# Shaping a minibinder for an MmcQ/YjbR family protein

A tryptophan on a loop is the landmark of this site on the MmcQ/YjbR family DNA-binding protein from *Pseudoramibacter alactolyticus*. Around it lie other aromatic rings and several positively charged side chains.

Target sequence: MKDLRRQVEVWLAAENGDAPEYLWAKFPNHAVFRRKDNRKWYALVAEVPREKLGLAEKAPVPVLVVKCEPFLKDLLLEMPGYRPAYHMNKEHWITVLLDGSVPFEKIVEHLAMSRELAGGKK

Starting minibinder, 65 residues long: GPSRRGMKRIRAVGREIWIDANGEPDPESAEVLRELKKDEAFWDWIDNPDNPDADDVQAARMFLQ

The predicted pose of the binder on its target:
Amino acid sequence: MKDLRRQVEVWLAAENGDAPEYLWAKFPNHAVFRRKDNRKWYALVAEVPREKLGLAEKAPVPVLVVKCEPFLKDLLLEMPGYRPAYHMNKEHWITVLLDGSVPFEKIVEHLAMSRELAGGKK
Amino acid sequence: GPSRRGMKRIRAVGREIWIDANGEPDPESAEVLRELKKDEAFWDWIDNPDNPDADDVQAARMFLQ
């Protein structure tokens, strides 16, 4: 498995010119991505203990947390590699495991949709 | 009290949230934030695109665990 977190960061820089923002000295691996035009968050990238995601193991796993339409979110939560949103609004956000269970092509679709959704209310 | 000197006061859904210069909520504010996560009005408040305080409150939630 490649370092999917690194791939996500590289892709976001290339596609959108977006760089990670590190908002917390206490959580130095938590990176926030915002749209430049309205400064709204559309992605959180972090290393999270699996137990905080409701998983059996304690070892940390890299995750991506993105906005997702509620209907699609409910469908994805039945699939491997998706968990309820870490810290974000569980109604409108979803956690994607960056452990290889979700293919990179799907991850970039999630990123693009989240950025679009951060543009305004529906 | 003196423990809140230099903290930013934010009013969210009728509740006060106090955060320090590092973005960390004080213990009472952390408890308020734990209660607010169950309130749909709070998430509407967070998601409002015109809300200048949403960022600070969302960031403060990271300290809740």

All structures and outcomes here are predicted by a model, and none is measured.

The starting binder works mainly through helix 3. Its Ala59, Met62 and Phe63 gather around target Trp24, its Asp55 and Gln58 meet target Trp41, and its Arg61 reaches target His87. Each variant changes the parent sequence, meaning the best binder so far, and is compared with it.

## Ala59Leu

Q: What happens when this small helix 3 residue becomes leucine?

A: Predicted affinity falls sharply. Alanine rests against target Trp24 and hydrogen-bonds to it through the binder's backbone. With leucine, the model cannot place the binder reliably, so a poor fit is only an inference.

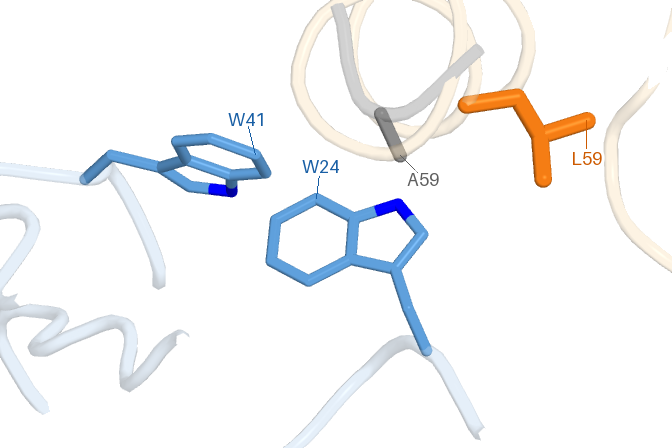
Ala59Leu overlaid on the parent's pose, with the old side chain gray, the new one orange, and target Trp24 and Trp41 blue. Throughout, dashed lines are the polar contacts of just the one model drawn; the description keeps to bonds found in a majority of the models.

## Trp43Arg/Ala59Met/Arg61Glu

Q: Suppose helix 2 takes arginine at 43, while helix 3 takes methionine at 59 and glutamate at 61?

A: The variant scores far below the parent sequence. The original residues touch target Asn89, Trp24 and His87, respectively. No dependable complex emerges after the changes, and their effects cannot be separated.

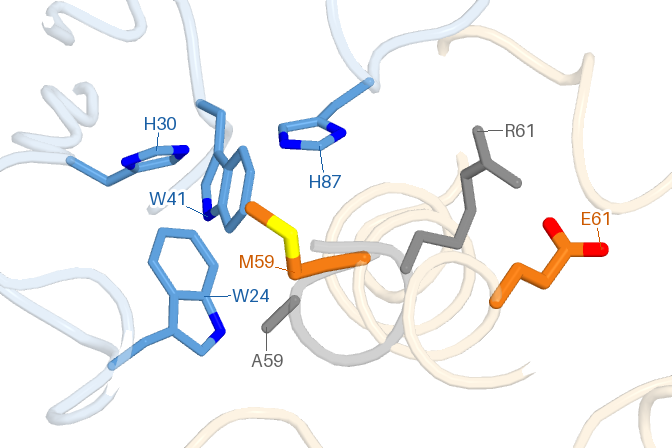
Ala59Met/Arg61Glu near target Trp24, His30, Trp41 and His87.

## Arg61Leu

Q: How does an uncharged leucine compare with arginine at 61?

A: It is superior by the score, and this variant becomes the parent sequence. Arginine's side-chain hydrogen bond to the backbone of target His87 disappears, while the bond from the binder's own backbone remains. No new contact explains the gain, though shedding positive charge may suit a site rich in lysines.

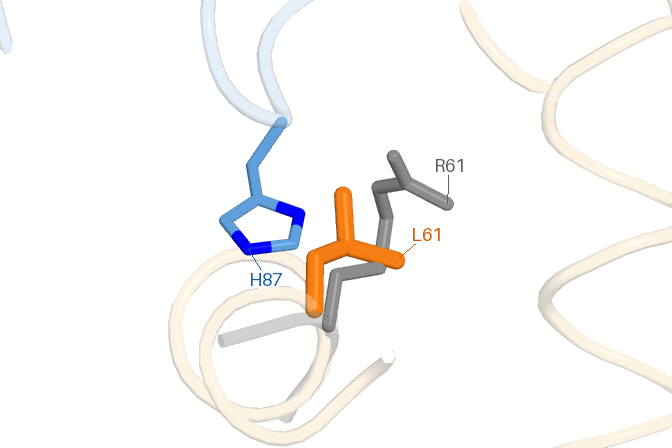
Arg61Leu beside target His87.

## Glu24Tyr

Q: What does tyrosine do in place of a glutamate on a binder loop?

A: The design is less likely to bind, by the model. Either residue only grazes target Lys26, but tyrosine may forfeit a distant charge attraction. Elsewhere, binder Ile46 gains a backbone hydrogen bond to target Lys40, and binder Met62 loses touch with target Leu44.

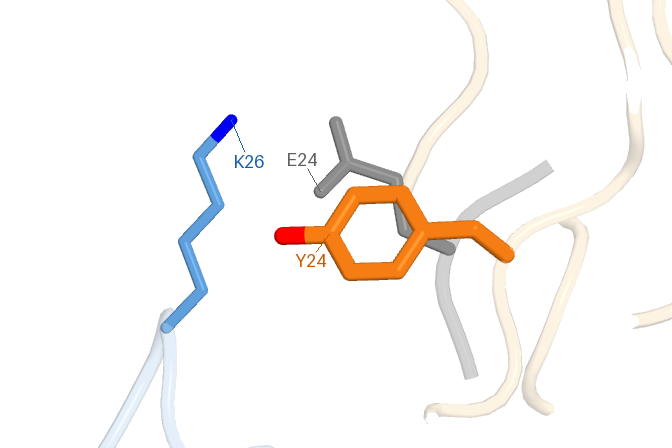
Glu24Tyr beside target Lys26.

## Asp55Gln

Q: What if the aspartate at 55 in helix 3 becomes a neutral glutamine?

A: Predicted affinity drops steeply. Aspartate forms a salt bridge with target Arg34 and a hydrogen bond to target Trp41. Glutamine manages only a hydrogen bond to that arginine, which suggests that the negative charge matters.

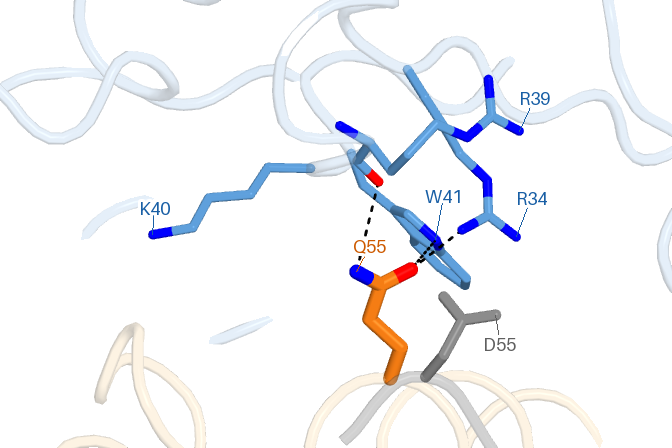
Asp55Gln with target Arg34, Arg39, Lys40 and Trp41.

## Ala59Phe

Q: How does an aromatic ring fare at 59?

A: This variant is far inferior by the score. In the parent sequence, alanine touches both Trp24 and Trp41 of the target. Phenylalanine keeps the former but trades the latter for target Leu23, and binder Asp55 loses its hydrogen bond to target Trp41. The ring seems to disturb its neighbors.

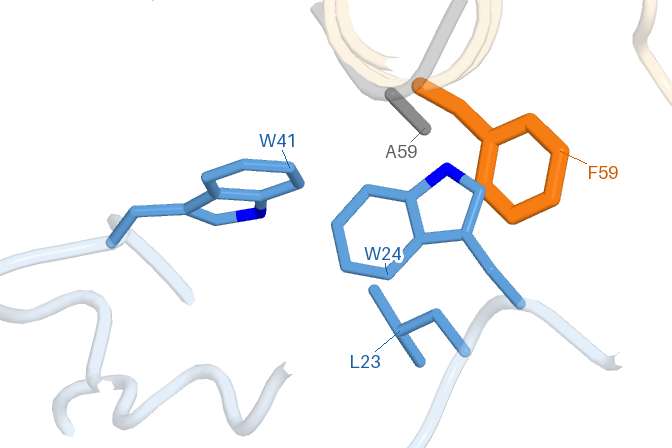
Ala59Phe among target Leu23, Trp24 and Trp41.

## Trp43Tyr/Ile46Trp/Asp55Met

Q: What comes of tyrosine at 43 and tryptophan at 46, both in helix 2, together with methionine at 55?

A: By the model, binding becomes much less likely. Binder Trp43 normally leans on target Met88 and Asn89, and binder Ile46 brushes target Lys40, but the variant has no trustworthy placement. Removing the acid at 55 is a plausible cause, though it is not isolated here.

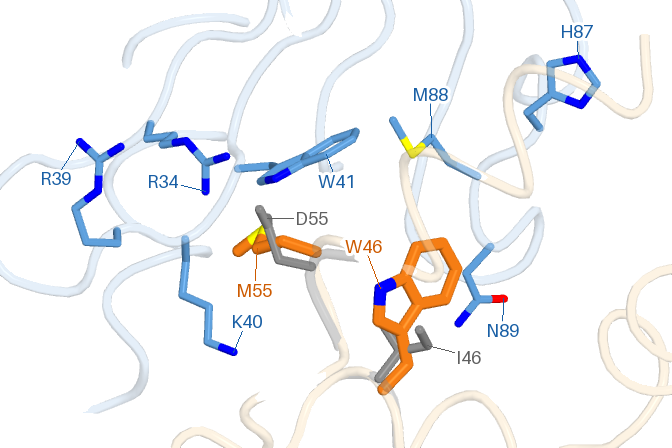
Ile46Trp/Asp55Met overlaid on the parent's pose, near target Arg34, Lys40, Trp41 and Met88.

## Gln58Met/Leu61Lys/Phe63Asp

Q: And if helix 3 receives methionine at 58, lysine at 61 and aspartate at 63?

A: The result scores far below the parent sequence. Methionine adds contacts with target Trp24 and His87, and lysine bonds to that histidine's backbone. Salt bridges form from binder Asp63 and Asp47 to target Lys26 and Lys67, respectively. However, phenylalanine's packing against target Trp24, Lys26 and Phe27 is gone, and binder Ala59 leaves target Trp41. The lost packing may outweigh the new charge pairs.

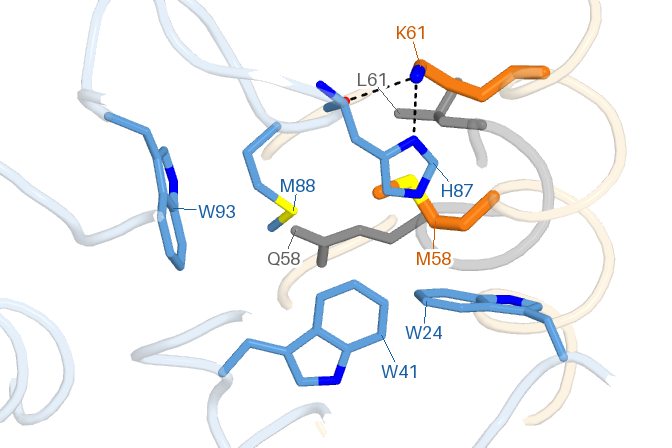
Gln58Met/Leu61Lys with target Trp24, Trp41, His87 and Met88.

## Ala59Tyr

Q: What about tyrosine, a ring with a hydroxyl, at 59?

A: Predicted affinity falls a long way. Tyrosine retains target Trp24, touches target Leu23 and hydrogen-bonds to that leucine's backbone. Like phenylalanine, it gives up target Trp41, and the added bond apparently cannot compensate.

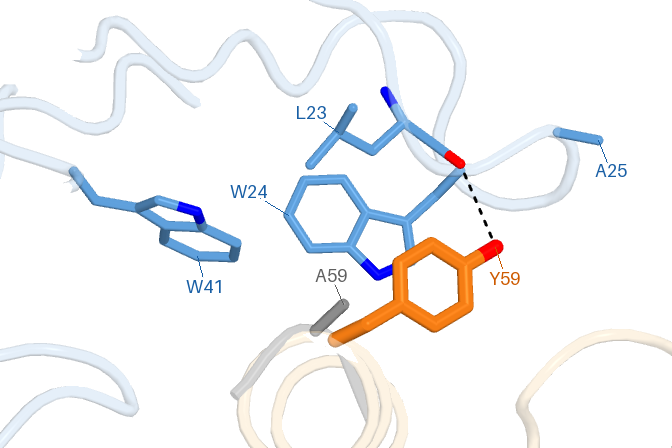
Ala59Tyr near target Leu23, Trp24, Ala25 and Trp41.

## Ala59Ser

Q: How does a small, polar serine do at the same position?

A: It scores below alanine. The contacts with target Trp24 survive, but the one with target Trp41 does not. Serine's weaker preference for helices may also contribute.

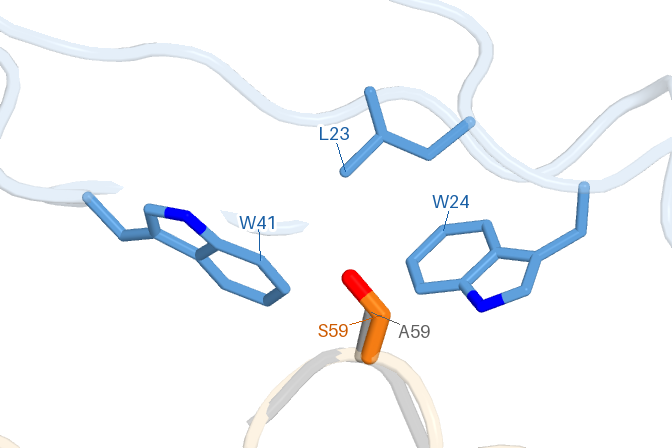
Ala59Ser with target Leu23, Trp24 and Trp41.

## Met62Phe

Q: What follows when the flexible methionine at 62 becomes a rigid phenylalanine?

A: Predicted affinity rises, and the change joins Leu61 in the parent sequence. On the target, the ring keeps Trp24, His30, Leu44 and His87, leaves Phe27, and adds Trp41, Tyr86 and Met88. It probably fills this aromatic pocket more fully. Binder Gln58 also gains a hydrogen bond to the backbone of target His87, while binder Ala59 loses target Trp41.

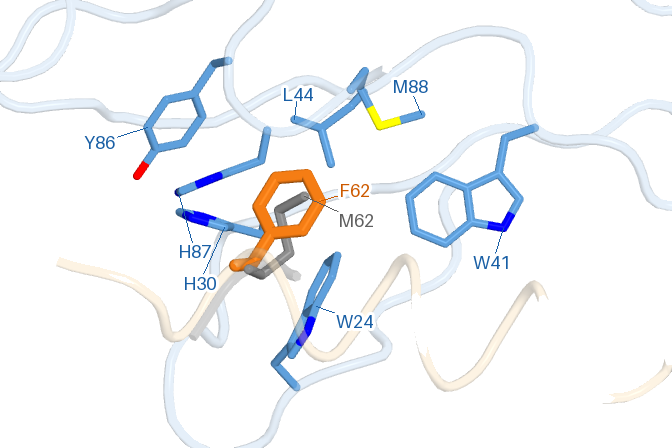
Met62Phe amid target Trp24, His30, Trp41, Leu44, Tyr86, His87 and Met88.

## Gln58Leu/Ala59Gln/Phe62Trp

Q: What is the combined effect of leucine at 58, glutamine at 59 and tryptophan at 62?

A: The variant is more likely to bind, by the model, and all three changes carry forward. Leucine holds target Trp41 and Met88, although the hydrogen bond from 58 to target His87 goes. Glutamine at 59 spans target Leu23, Trp24 and Trp41, so a larger residue can fit there in this setting. Tryptophan keeps phenylalanine's partners except target Trp41.

Elsewhere, binder Lys37 now touches target His87 and bonds to its backbone, while approaching the like-charged target Lys90. A possible repulsion between binder Glu40 and target Glu91 disappears. No single change can claim the gain.

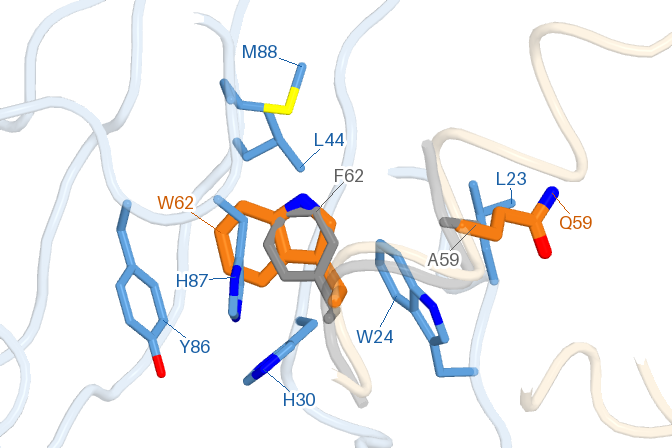
Ala59Gln/Phe62Trp with target Leu23, Trp24, His30, Leu44, Tyr86, His87 and Met88.

## Trp62Met

Q: In this new setting, what does returning methionine to 62 do?

A: It sends predicted affinity sharply down. Methionine picks up target Phe27 but loses target His30, Tyr86 and Met88, and binder Glu24 loses a salt bridge to target Lys26. This supports the idea that the pocket prefers a broad ring.

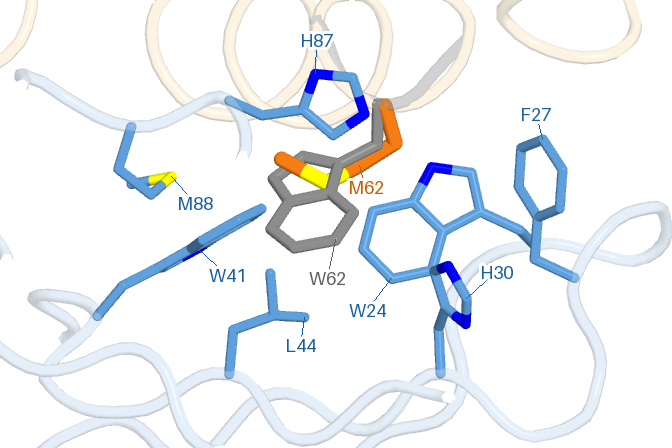
Trp62Met among target Trp24, Phe27, His30, Leu44, His87 and Met88.

## Leu58Ile

Q: How does leucine's isomer, isoleucine, compare at 58?

A: By the score it is greatly inferior. Both touch target Trp41 and Met88, so their own contacts do not explain the gap. Binder Gln59, however, trades its packing against target Leu23 and Trp41 for a hydrogen bond to the former's backbone. Branching close to the main chain may unsettle this turn of helix.

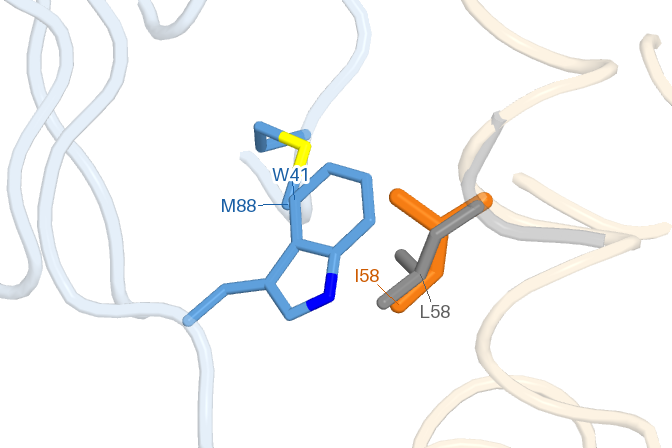
Leu58Ile beside target Trp41 and Met88.

## Asp55Glu

Q: What happens if the acid at 55 grows by one carbon?

A: Predicted affinity is about unchanged, and the parent sequence keeps aspartate. Glutamate preserves the salt bridge with target Arg34 and lies against target Trp41 instead of hydrogen-bonding to it. Binder Gln65 gains a hydrogen bond to target Lys52. Charge appears to matter more than length at 55.

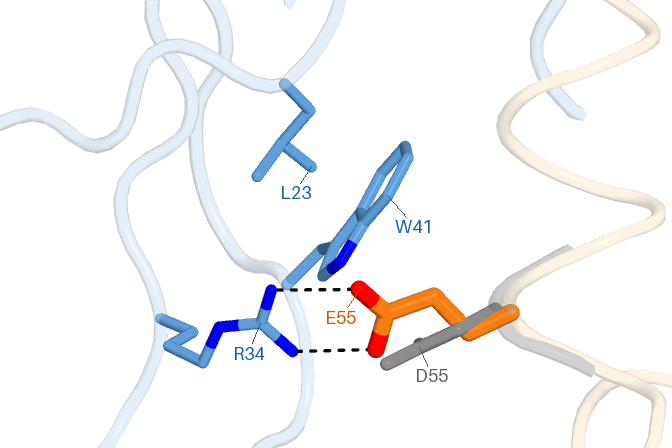
Asp55Glu near target Leu23, Arg34 and Trp41.

## Phe63Arg

Q: What does arginine do in place of the ring near the end of helix 3?

A: The model finds binding far less likely. Phenylalanine nestles against target Trp24, Lys26 and Phe27, whereas the variant finds no convincing position. Arginine presumably sacrifices that packing and brings positive charge toward the lysine.

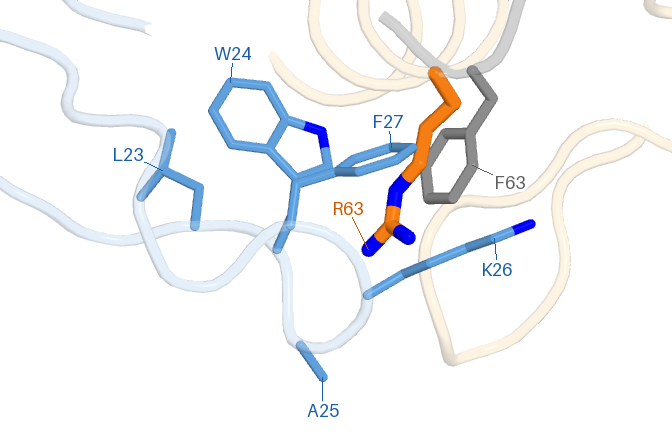
Phe63Arg overlaid on the parent's pose, near target Trp24, Lys26 and Phe27.

## Leu61Arg

Q: With its neighbors now altered, how does arginine fare back at 61?

A: It scores far below leucine. Arginine touches target His87 and bonds to its backbone, but binder Gln59 loses target Trp41 and binder Trp62 loses target Met88. Its contacts may come at the expense of its neighbors' fit.

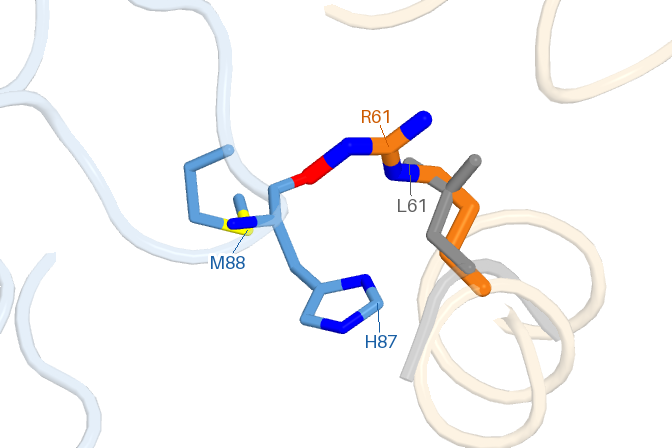
Leu61Arg beside target His87 and Met88.

## Glu40Asn/Asp47Leu/Asp55Trp

Q: What if three acids give way to asparagine at 40, leucine at 47 and tryptophan at 55?

A: Predicted affinity falls heavily. In the parent's helix 2, Glu40 skims target Glu91 and His92, and the backbone of Asp47 bonds to target Lys40. The variant cannot be placed with confidence. Losing the salt bridge from 55 to target Arg34 is a likely contributor, but the other changes may share the blame.

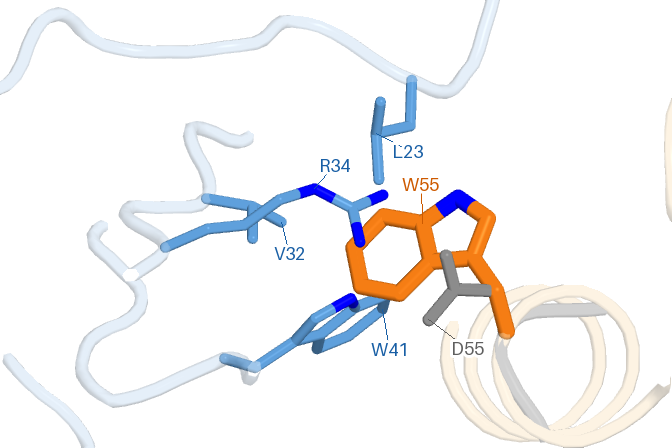
Asp55Trp overlaid on the parent's pose, near target Leu23, Val32, Arg34 and Trp41.

## The final design and what the target wants

The best design overall is Gln58Leu/Ala59Gln/Arg61Leu/Met62Trp. It scores far above the start, and its interface is predicted with confidence.

Final sequence: GPSRRGMKRIRAVGREIWIDANGEPDPESAEVLRELKKDEAFWDWIDNPDNPDADDVLQALWFLQ

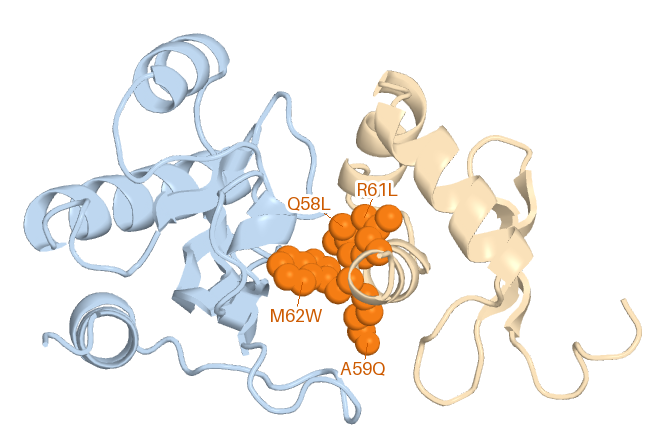
The whole final complex, with the target pale blue, the binder pale orange, and side chains that differ from the start as orange spheres.

The predictions favor an interface carried by binder helix 3. Position 62 does best with a large aromatic residue among target Trp24, His30, Leu44 and Tyr86, and position 63 with phenylalanine against target Trp24 and Phe27. At 55, either aspartate or glutamate can pair with target Arg34. Leucine is preferred to isoleucine at 58 and to arginine at 61. Position 59 is selective: alanine outscores every single replacement tried, and glutamine is supported only alongside binder Leu58 and Trp62.

The predictions argue against a neutral residue at 55, a charged one at 63, methionine at 62, and leucine, serine, phenylalanine or tyrosine at 59. They also favor keeping the packing around target Trp24 and Trp41 over adding a hydrogen bond or salt bridge at its expense.